# Side chains at the interface of a minibinder and a TIGR03085 family protein

A tryptophan on one of the target's helices marked this binding site, among leucines, phenylalanines and several arginines. The target was a bacterial TIGR03085 family protein, and the binder was a 66-residue minibinder with three helices.

Target sequence: MASGPPPYSPLRWLDRVANIHEMFVHHEDVRRAAGGWTPRALDDGTVGALRRLTRFFAPVLMPGVPARVALLETDGAVLARFGTGPGVTVTGAPGELLLFAFGRNDIRVEFSGNAEVVDAVRHAERRF

Starting binder: HLSLFETFLFTARRIAESENGEKFLEELKEYRKRIEEEDDDDDDEEQIEAIAAFIEVVEYLIKERQ

The predicted pose of the binder on its target:
């Protein structure tokens, strides 16, 4: 049989943004565990990386979600659309949408859609 | 705490082992097509390549289990 996938450019991109991802997620996990948090300002480079990470990881982390999910930024721009079934919209800043994709619940996003489907989306398992 | 690379591989394996893995794979192919049709210049190429690689890994793992 053919060997596994070749080592190539997607891993370079992930490697380049890994520090940003790790620092952002870890920092927010620590901040939010203390409670009483508010969203913090992020530089444009970080925001750009978080958007791209979200566009890649949201659809791959949530394949079993029984919904057609749209991730919207707060100005209404569509960051990603994926899945099938009843429609659910999740609206928030790119960092909040990243945290949502990675299964965090203590986040500032707005859900829109049928209540039972929203509940399924909110609680869909994304851990490994 | 998994690295992004470990997340990539474990997620691909989880999809390939899923009862609905082939359905999920088809959904990812449609997602890739959609973002390819969205007309951003340079910033999308790396993400498209990453999705394509992920799809290839999932396809490989599905075929190896059959």
């Amino acid at each position: 049989m053919a060997s596994g996938p070749p080592p190539y450019s997607p891993l370079r991109w992930l490697d380049r943004v890994a520090n940003i991802h790790e620092m952002f997620v870890h920092h927010e996990d620590v901040r939010r565990a203390a409670g009483g948090w508010t969203p913090r300002a992020l530089d444009d480079g970080t925001v750009g990386a978080l958007r791209r990470l979200t566009r890649f990881f949201a659809p791959v982390l949530m394949p079993g979600v029984p919904a057609r999910v749209a991730l919207l930024e707060t100005d209404g721009a569509v960051l990603a659309r994926f899945g099938t079934g009843p429609g659910v919209t999740v609206t928030g800043a790119p960092g909040e949408l990243l945290l949502f994709a990675f299964g965090r619940n203590d986040i500032r996003v707005e859900f829109s859609g049928n209540a039972e489907v929203v509940d399924a989306v909110r609680h869909a398992e994304r851990r490994f | 705490h998994l690295s992004l690379f470990e997340t990539f591989l474990f997620t691909a394996r989880r999809i390939a082992e899923s009862e609905n893995g082939e359905k999920f794979l088809e959904e990812l192919k449609e997602y890739r097509k959609r973002i390819e049709e969205e007309d951003d210049d340079d910033d999308d190429e790396e993400q498209i390549e990453a999705i394509a690689a992920f799809i290839e890994v999932v396809e490989y793992l599905i075929k190896e289990r059959q």

Every structure and every verdict on binding here came from computation, not measurement. Each candidate was built from, and compared with, the parent sequence, meaning the best design up to that point.

## 1. R14Q

As a result of R14Q, much predicted affinity was lost. Arg14, in the binder's first helix, had hydrogen-bonded to the backbone of target Arg127. Glutamine is shorter and uncharged, so it may have been a poor substitute, but the candidate could not be placed reliably on the target.

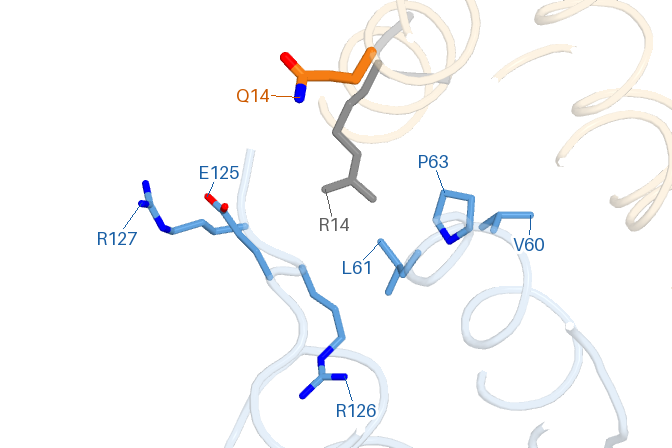
R14Q overlaid on the parent's pose, with the old side chain gray, the new one orange and target residues, including Glu125 and Arg127, blue. These views use one predicted model apiece and draw its polar contacts as dashes; the discussion ignores those that don't recur across predictions.

## 2. R14W and F54M

Predicted affinity following R14W and F54M decreased sharply relative to the parent. The pair replaced the arginine with a bulky ring and removed an aromatic group from the binder's third helix, where Phe54 had rested against target Phe56 and Val60. No dependable complex emerged, and the two effects could not be separated.

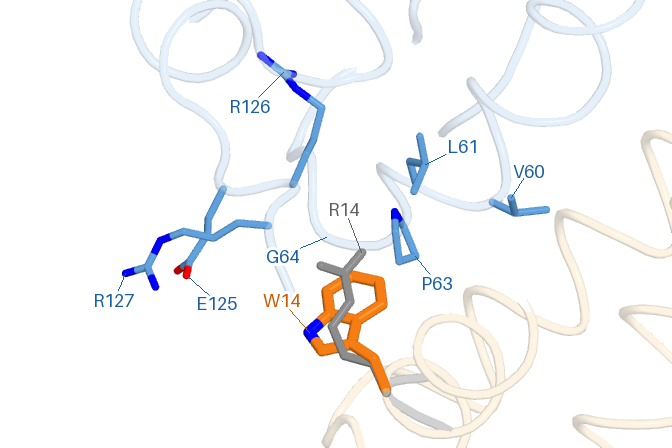
R14W superimposed on the parent's pose, near target Pro63, Glu125 and Arg127.

## 3. Q47E

As a variant of the parent, Q47E was predicted to be a far weaker binder. Gln47, in the binder's third helix, had lain against target Trp13 and Arg52. Glutamate might seem suited to a neighboring arginine, yet the binding geometry became uncertain. One possible reason was crowding of negative charge beside the binder's acidic loop.

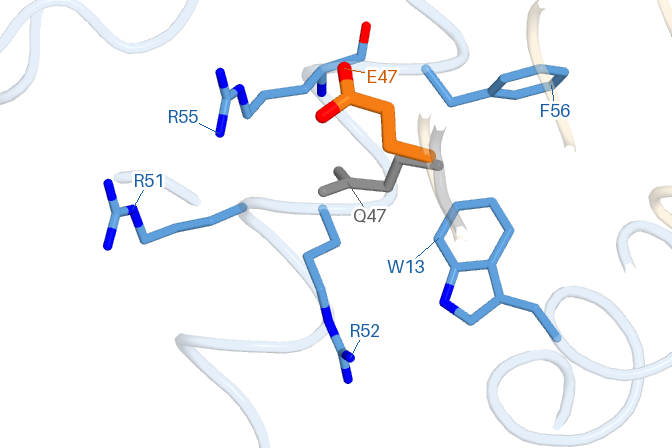
Q47E overlaid on the parent's pose, near target Trp13 and Arg52.

## 4. R14L and A50I

R14L with A50I greatly weakened modelled binding. Leucine could not supply the binder arginine's side-chain hydrogen bonding, while isoleucine added branched bulk where binder Ala50 had met target Pro10, Trp13 and Phe56. Without a trustworthy structure, neither mutation could be singled out.

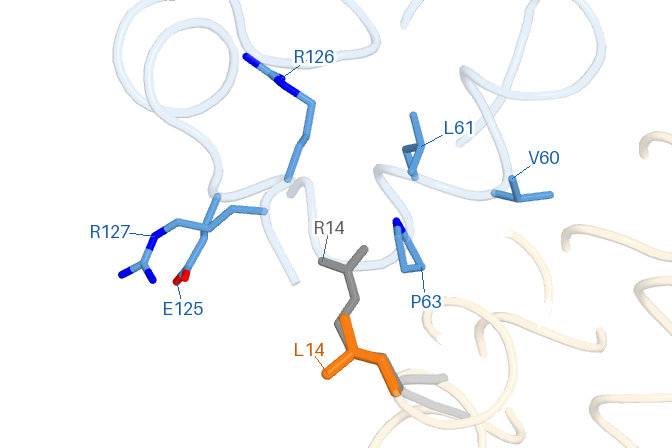
R14L set onto the parent's pose, with target Val60, Glu125 and Arg127.

## 5. E38Y

In the computational screen, E38Y was predicted to leave binding about unchanged. Glu38, in the binder's second helix, had only grazed target Arg81, and tyrosine merely brushed target Leu79. The position appeared peripheral, and despite small contact gains elsewhere, the mutation was not kept.

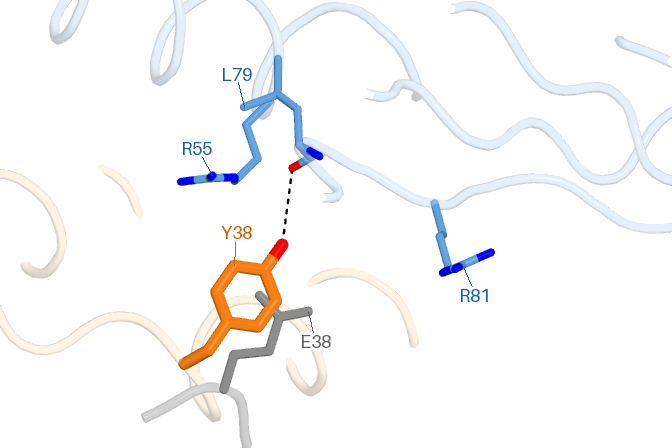
E38Y beside target Leu79 and Arg81.

## 6. F24E and A50L

Here F24E and A50L raised predicted binding. In the binder's second helix, Phe24 had touched target Pro63 and Gly64; glutamate retained the proline contact and formed a salt bridge with target Arg127. Binder Leu50 kept alanine's three partners and also reached target Leu14.

Charge pairing and fuller hydrophobic packing were both plausible contributors. This candidate became the parent.

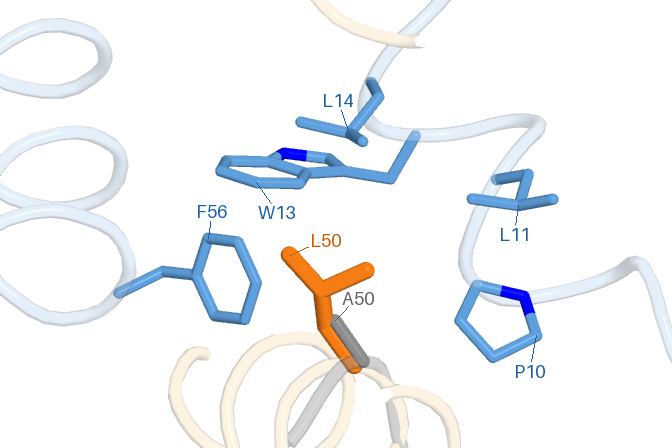
A50L among target Pro10, Trp13, Leu14 and Phe56.

## 7. R14N and L28E

As a result of R14N and L28E, predicted affinity fell steeply. In the new parent, Arg14 had formed a salt bridge with target Glu125 and a hydrogen bond to the backbone of target Phe128. Binder Leu28 had covered target Pro59 and Val60. Removing the positive charge and putting an acid against a nonpolar patch could each have hurt, though no reliable structure was available to check.

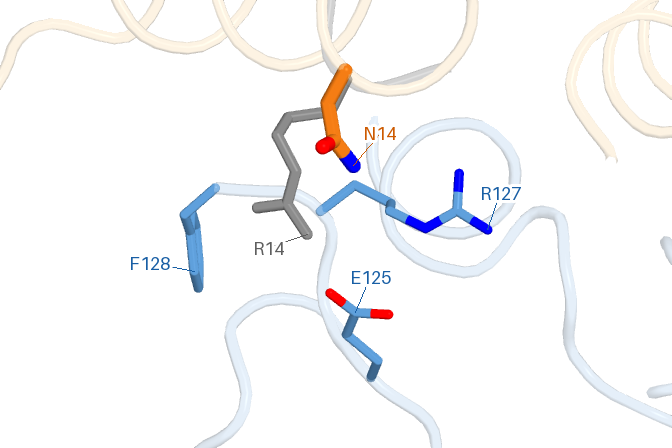
R14N overlaid on the parent's pose, beside target Glu125, Arg127 and Phe128.

## 8. E27Q and R34E

Predicted affinity following E27Q and R34E was roughly maintained. In the binder's second helix, Gln27 turned a marginal contact into a hydrogen bond with target Thr84. Position 34 exchanged a hydrogen bond to the backbone of target Arg81 for a salt bridge with target Arg68. These polar rearrangements brought no clear net benefit, so the parent stayed.

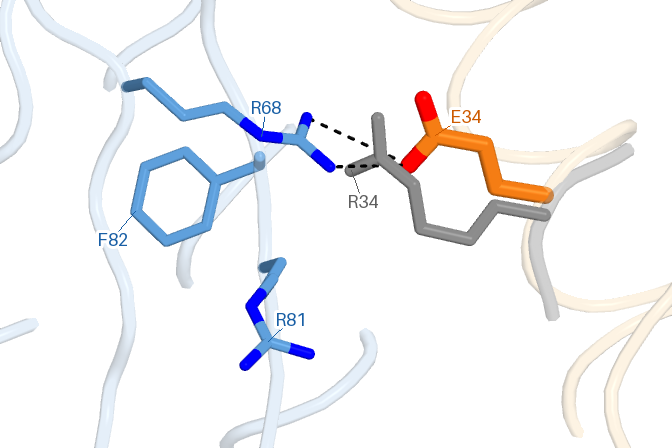
R34E with target Arg68, Arg81 and Phe82.

## 9. E24D

The E24D variant was predicted to be a weaker binder than the parent. Aspartate still touched target Pro63 and paired with target Arg127. However, binder Leu28 lost target Pro59 and binder Leu50 lost target Leu14, even as binder Asp43 gained a salt bridge with target Arg52. The shorter acid may have preserved its charge pair at the expense of packing elsewhere.

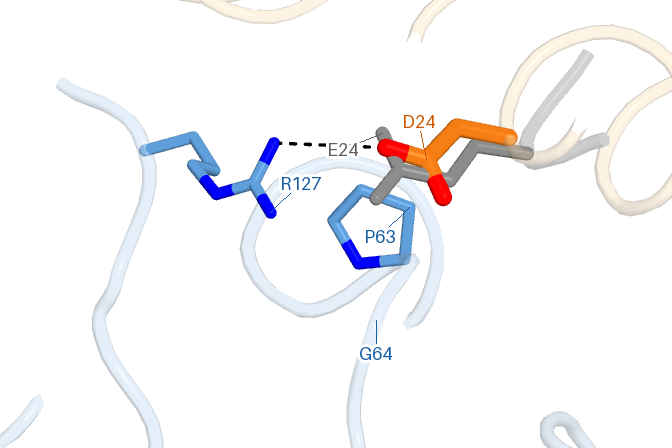
E24D near target Pro63, Gly64 and Arg127.

## 10. F8W and F10L

F8W with F10L, both in the binder's first helix, severely weakened computed binding. Trp8 kept phenylalanine's contacts with target Leu11, Leu14 and Phe56 and added target Phe57. Position 10 remained marginal, with leucine just skimming target Phe128. The contacts did not explain so large a loss.

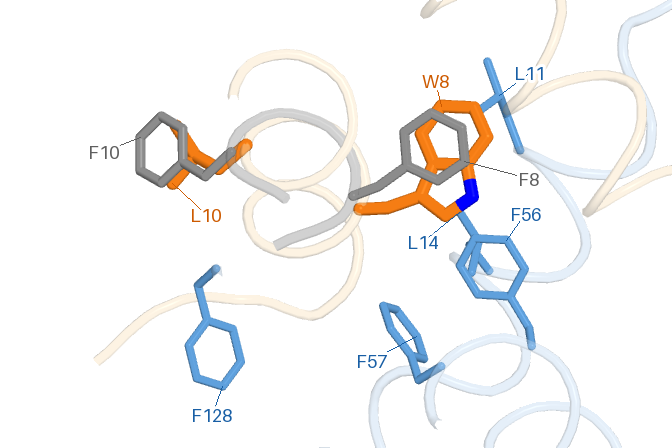
F8W and F10L with target Leu11, Leu14, Phe56, Phe57 and Phe128.

## 11. T7I and T11A

In the screen, T7I and T11A were predicted to strengthen binding. Binder Thr7 had touched target Phe57, and isoleucine reached target Phe102 and Phe128 as well. Binder Ala11 largely gave up threonine's contacts with target Val60 and Leu61 and lost its hydrogen bond to the backbone of target Arg127.

Binder Leu2 and Phe10 also settled against target Phe128, suggesting that better packing around this ring outweighed the losses. Both mutations were carried forward, their separate contributions unknown.

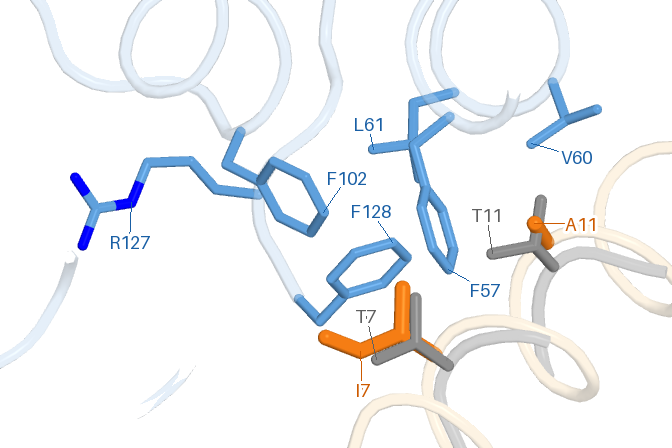
T7I and T11A near target Phe57, Val60, Phe102, Arg127 and Phe128.

## 12. F54W

Here F54W lowered predicted binding drastically. Binder Phe54 had fitted against target Phe56 and Val60, whereas the tryptophan candidate had no well-defined placement. The larger ring was perhaps too bulky for this space.

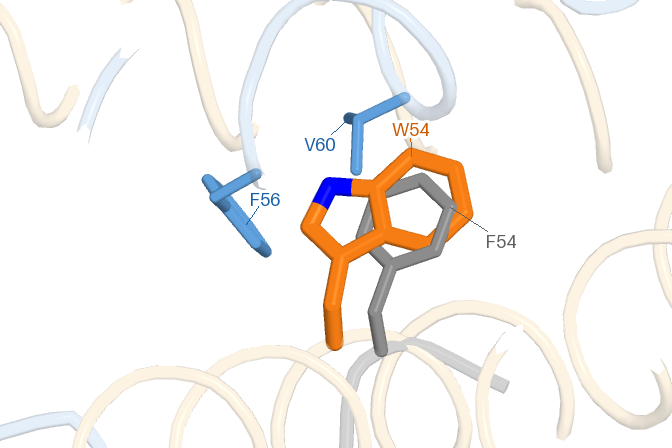
F54W superimposed on the parent's pose, beside target Phe56 and Val60.

## 13. L4P

As a result of L4P, predicted affinity was lost. Leu4, early in the binder's first helix, had contacted target Leu14, Ala18, His21, Phe57 and Phe102. Proline kept the alanine and histidine and added target Val17, but lost the leucine and both aromatic rings. Its compact side chain probably could not reach far enough into the hydrophobic patch.

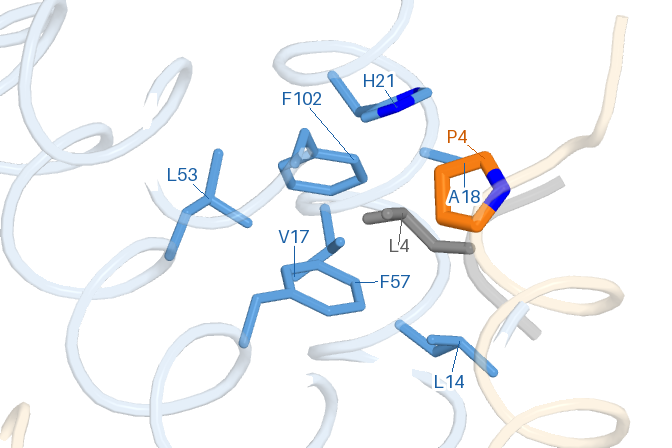
L4P with target Leu14, Val17, Ala18, His21, Phe57 and Phe102.

## 14. F10M

Predicted affinity following F10M increased over that of the parent. Both side chains lay against target Phe128, so the differences arose nearby. Binder Arg14 gained hydrogen bonds with target Arg127 and the backbone of target Phe128, although it also approached Arg127's like charge and binder Ile7 lost target Phe102. Flexible methionine may have let the target's terminal residues settle more favorably. This became the parent.

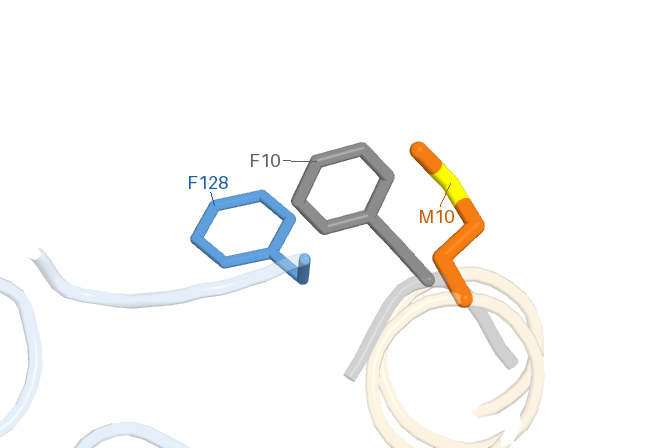
F10M beside target Phe128.

## 15. L2M and L50I

The variant carrying L2M and L50I was predicted to be a much weaker binder. Near the binder's N-terminus, Met2 failed to hold leucine's contact with target Phe128. Binder Ile50 no longer reached target Leu14, and binder Arg14 lost its bonds to target Glu125 and Phe128. Both ends of the interface seemed to suffer, but the loss could not be assigned to one mutation.

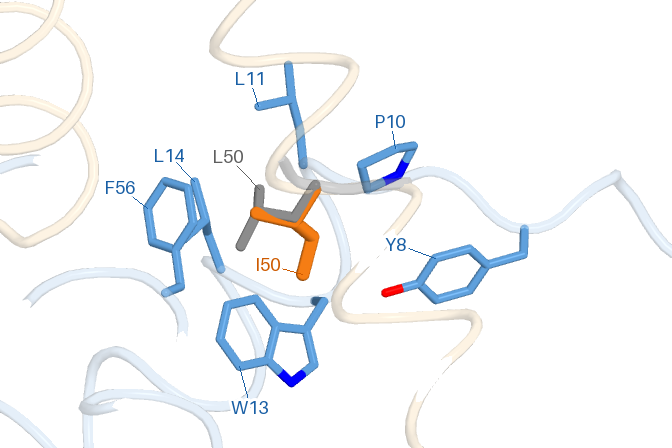
L50I among target Pro10, Trp13, Leu14 and Phe56.

## 16. F5G and M10R

F5G with M10R left modelled binding essentially unchanged. Glycine surrendered most of binder Phe5's contact with target Leu11, while binder Arg10 still lay against target Phe128, presumably through its long aliphatic stem. Either both changes were tolerated or their effects offset each other. Neither was kept.

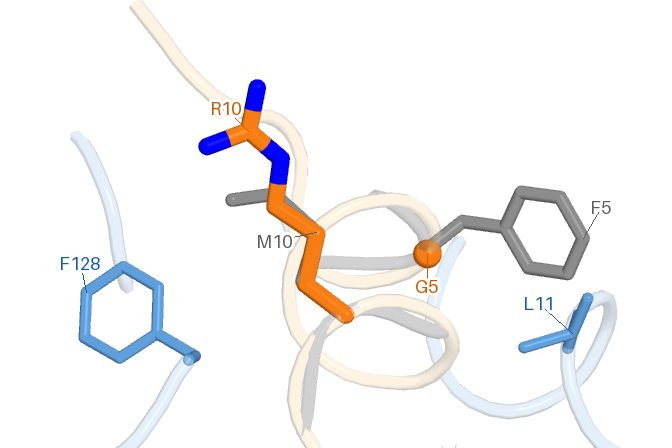
F5G and M10R with target Leu11 and Phe128.

## 17. S18W and D44Y

In the screen, S18W and D44Y were predicted to weaken binding greatly. Both lay in binder loops, where Ser18 had hydrogen-bonded to target Arg127 and Asp44 had formed a salt bridge with target Arg52. Large aromatic groups may have disrupted either interaction, but the complex was too uncertain to interpret.

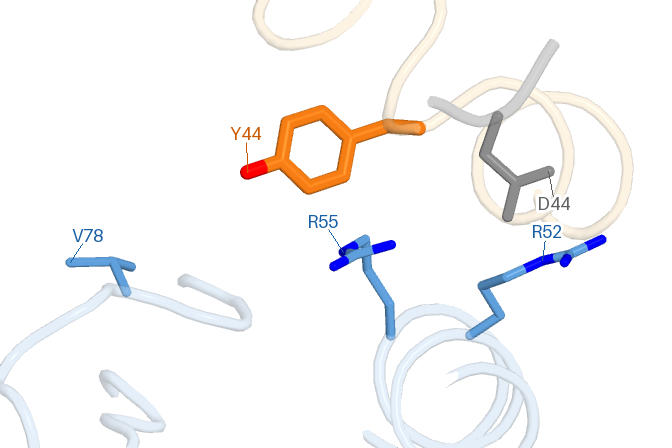
D44Y overlaid on the parent's pose, near target Arg52 and Arg55.

## The resulting design

The best design was candidate 14, carrying T7I, F10M, T11A, F24E and A50L. It was predicted to bind far better than the starting sequence, with a confidently modelled interface.

Final binder: HLSLFEIFLMAARRIAESENGEKELEELKEYRKRIEEEDDDDDDEEQIELIAAFIEVVEYLIKERQ

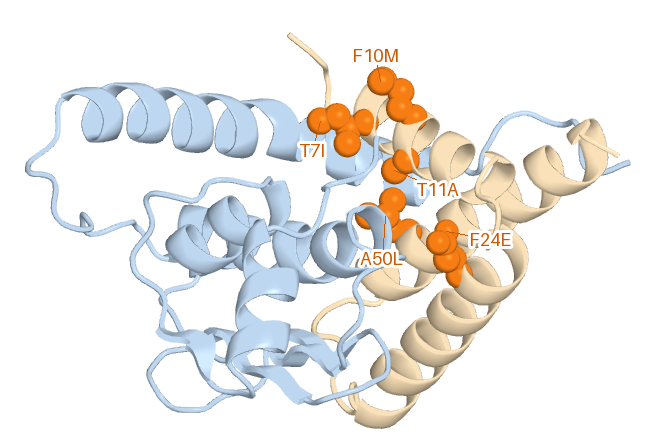
The final complex, with the target pale blue, the binder pale orange and side chains that differ from the start shown as orange spheres.

## What the target wanted from a binder

The predictions favored a closely fitted hydrophobic center. Binder Leu4 and Ile7 met target Phe57, Phe8 and Leu50 met target Leu14 and Phe56, and Leu28 and Phe54 covered target Val60. Flexible Met10 and Leu2 lay against target Phe128. Binder Tyr31, which contacted target Pro59, Arg81 and Phe82, was never varied.

Around this center, the predictions favored specific polar partners: binder Arg14 for target Glu125 and the terminal backbone, Glu24 for target Arg127, and neutral Gln47 beside target Arg52. Every candidate lacking binder Arg14 fared much worse, although only R14Q isolated that position.

On the same predicted evidence, the binder substitutions to avoid were proline at 4, aspartate at 24, glutamate at 47 and tryptophan at 54. Tryptophan at 8, glutamate at 28, isoleucine at 50 and aromatics at 18 and 44 were suspect, but appeared only in paired mutations. Extra bulk or an extra contact did not by itself ensure better predicted binding.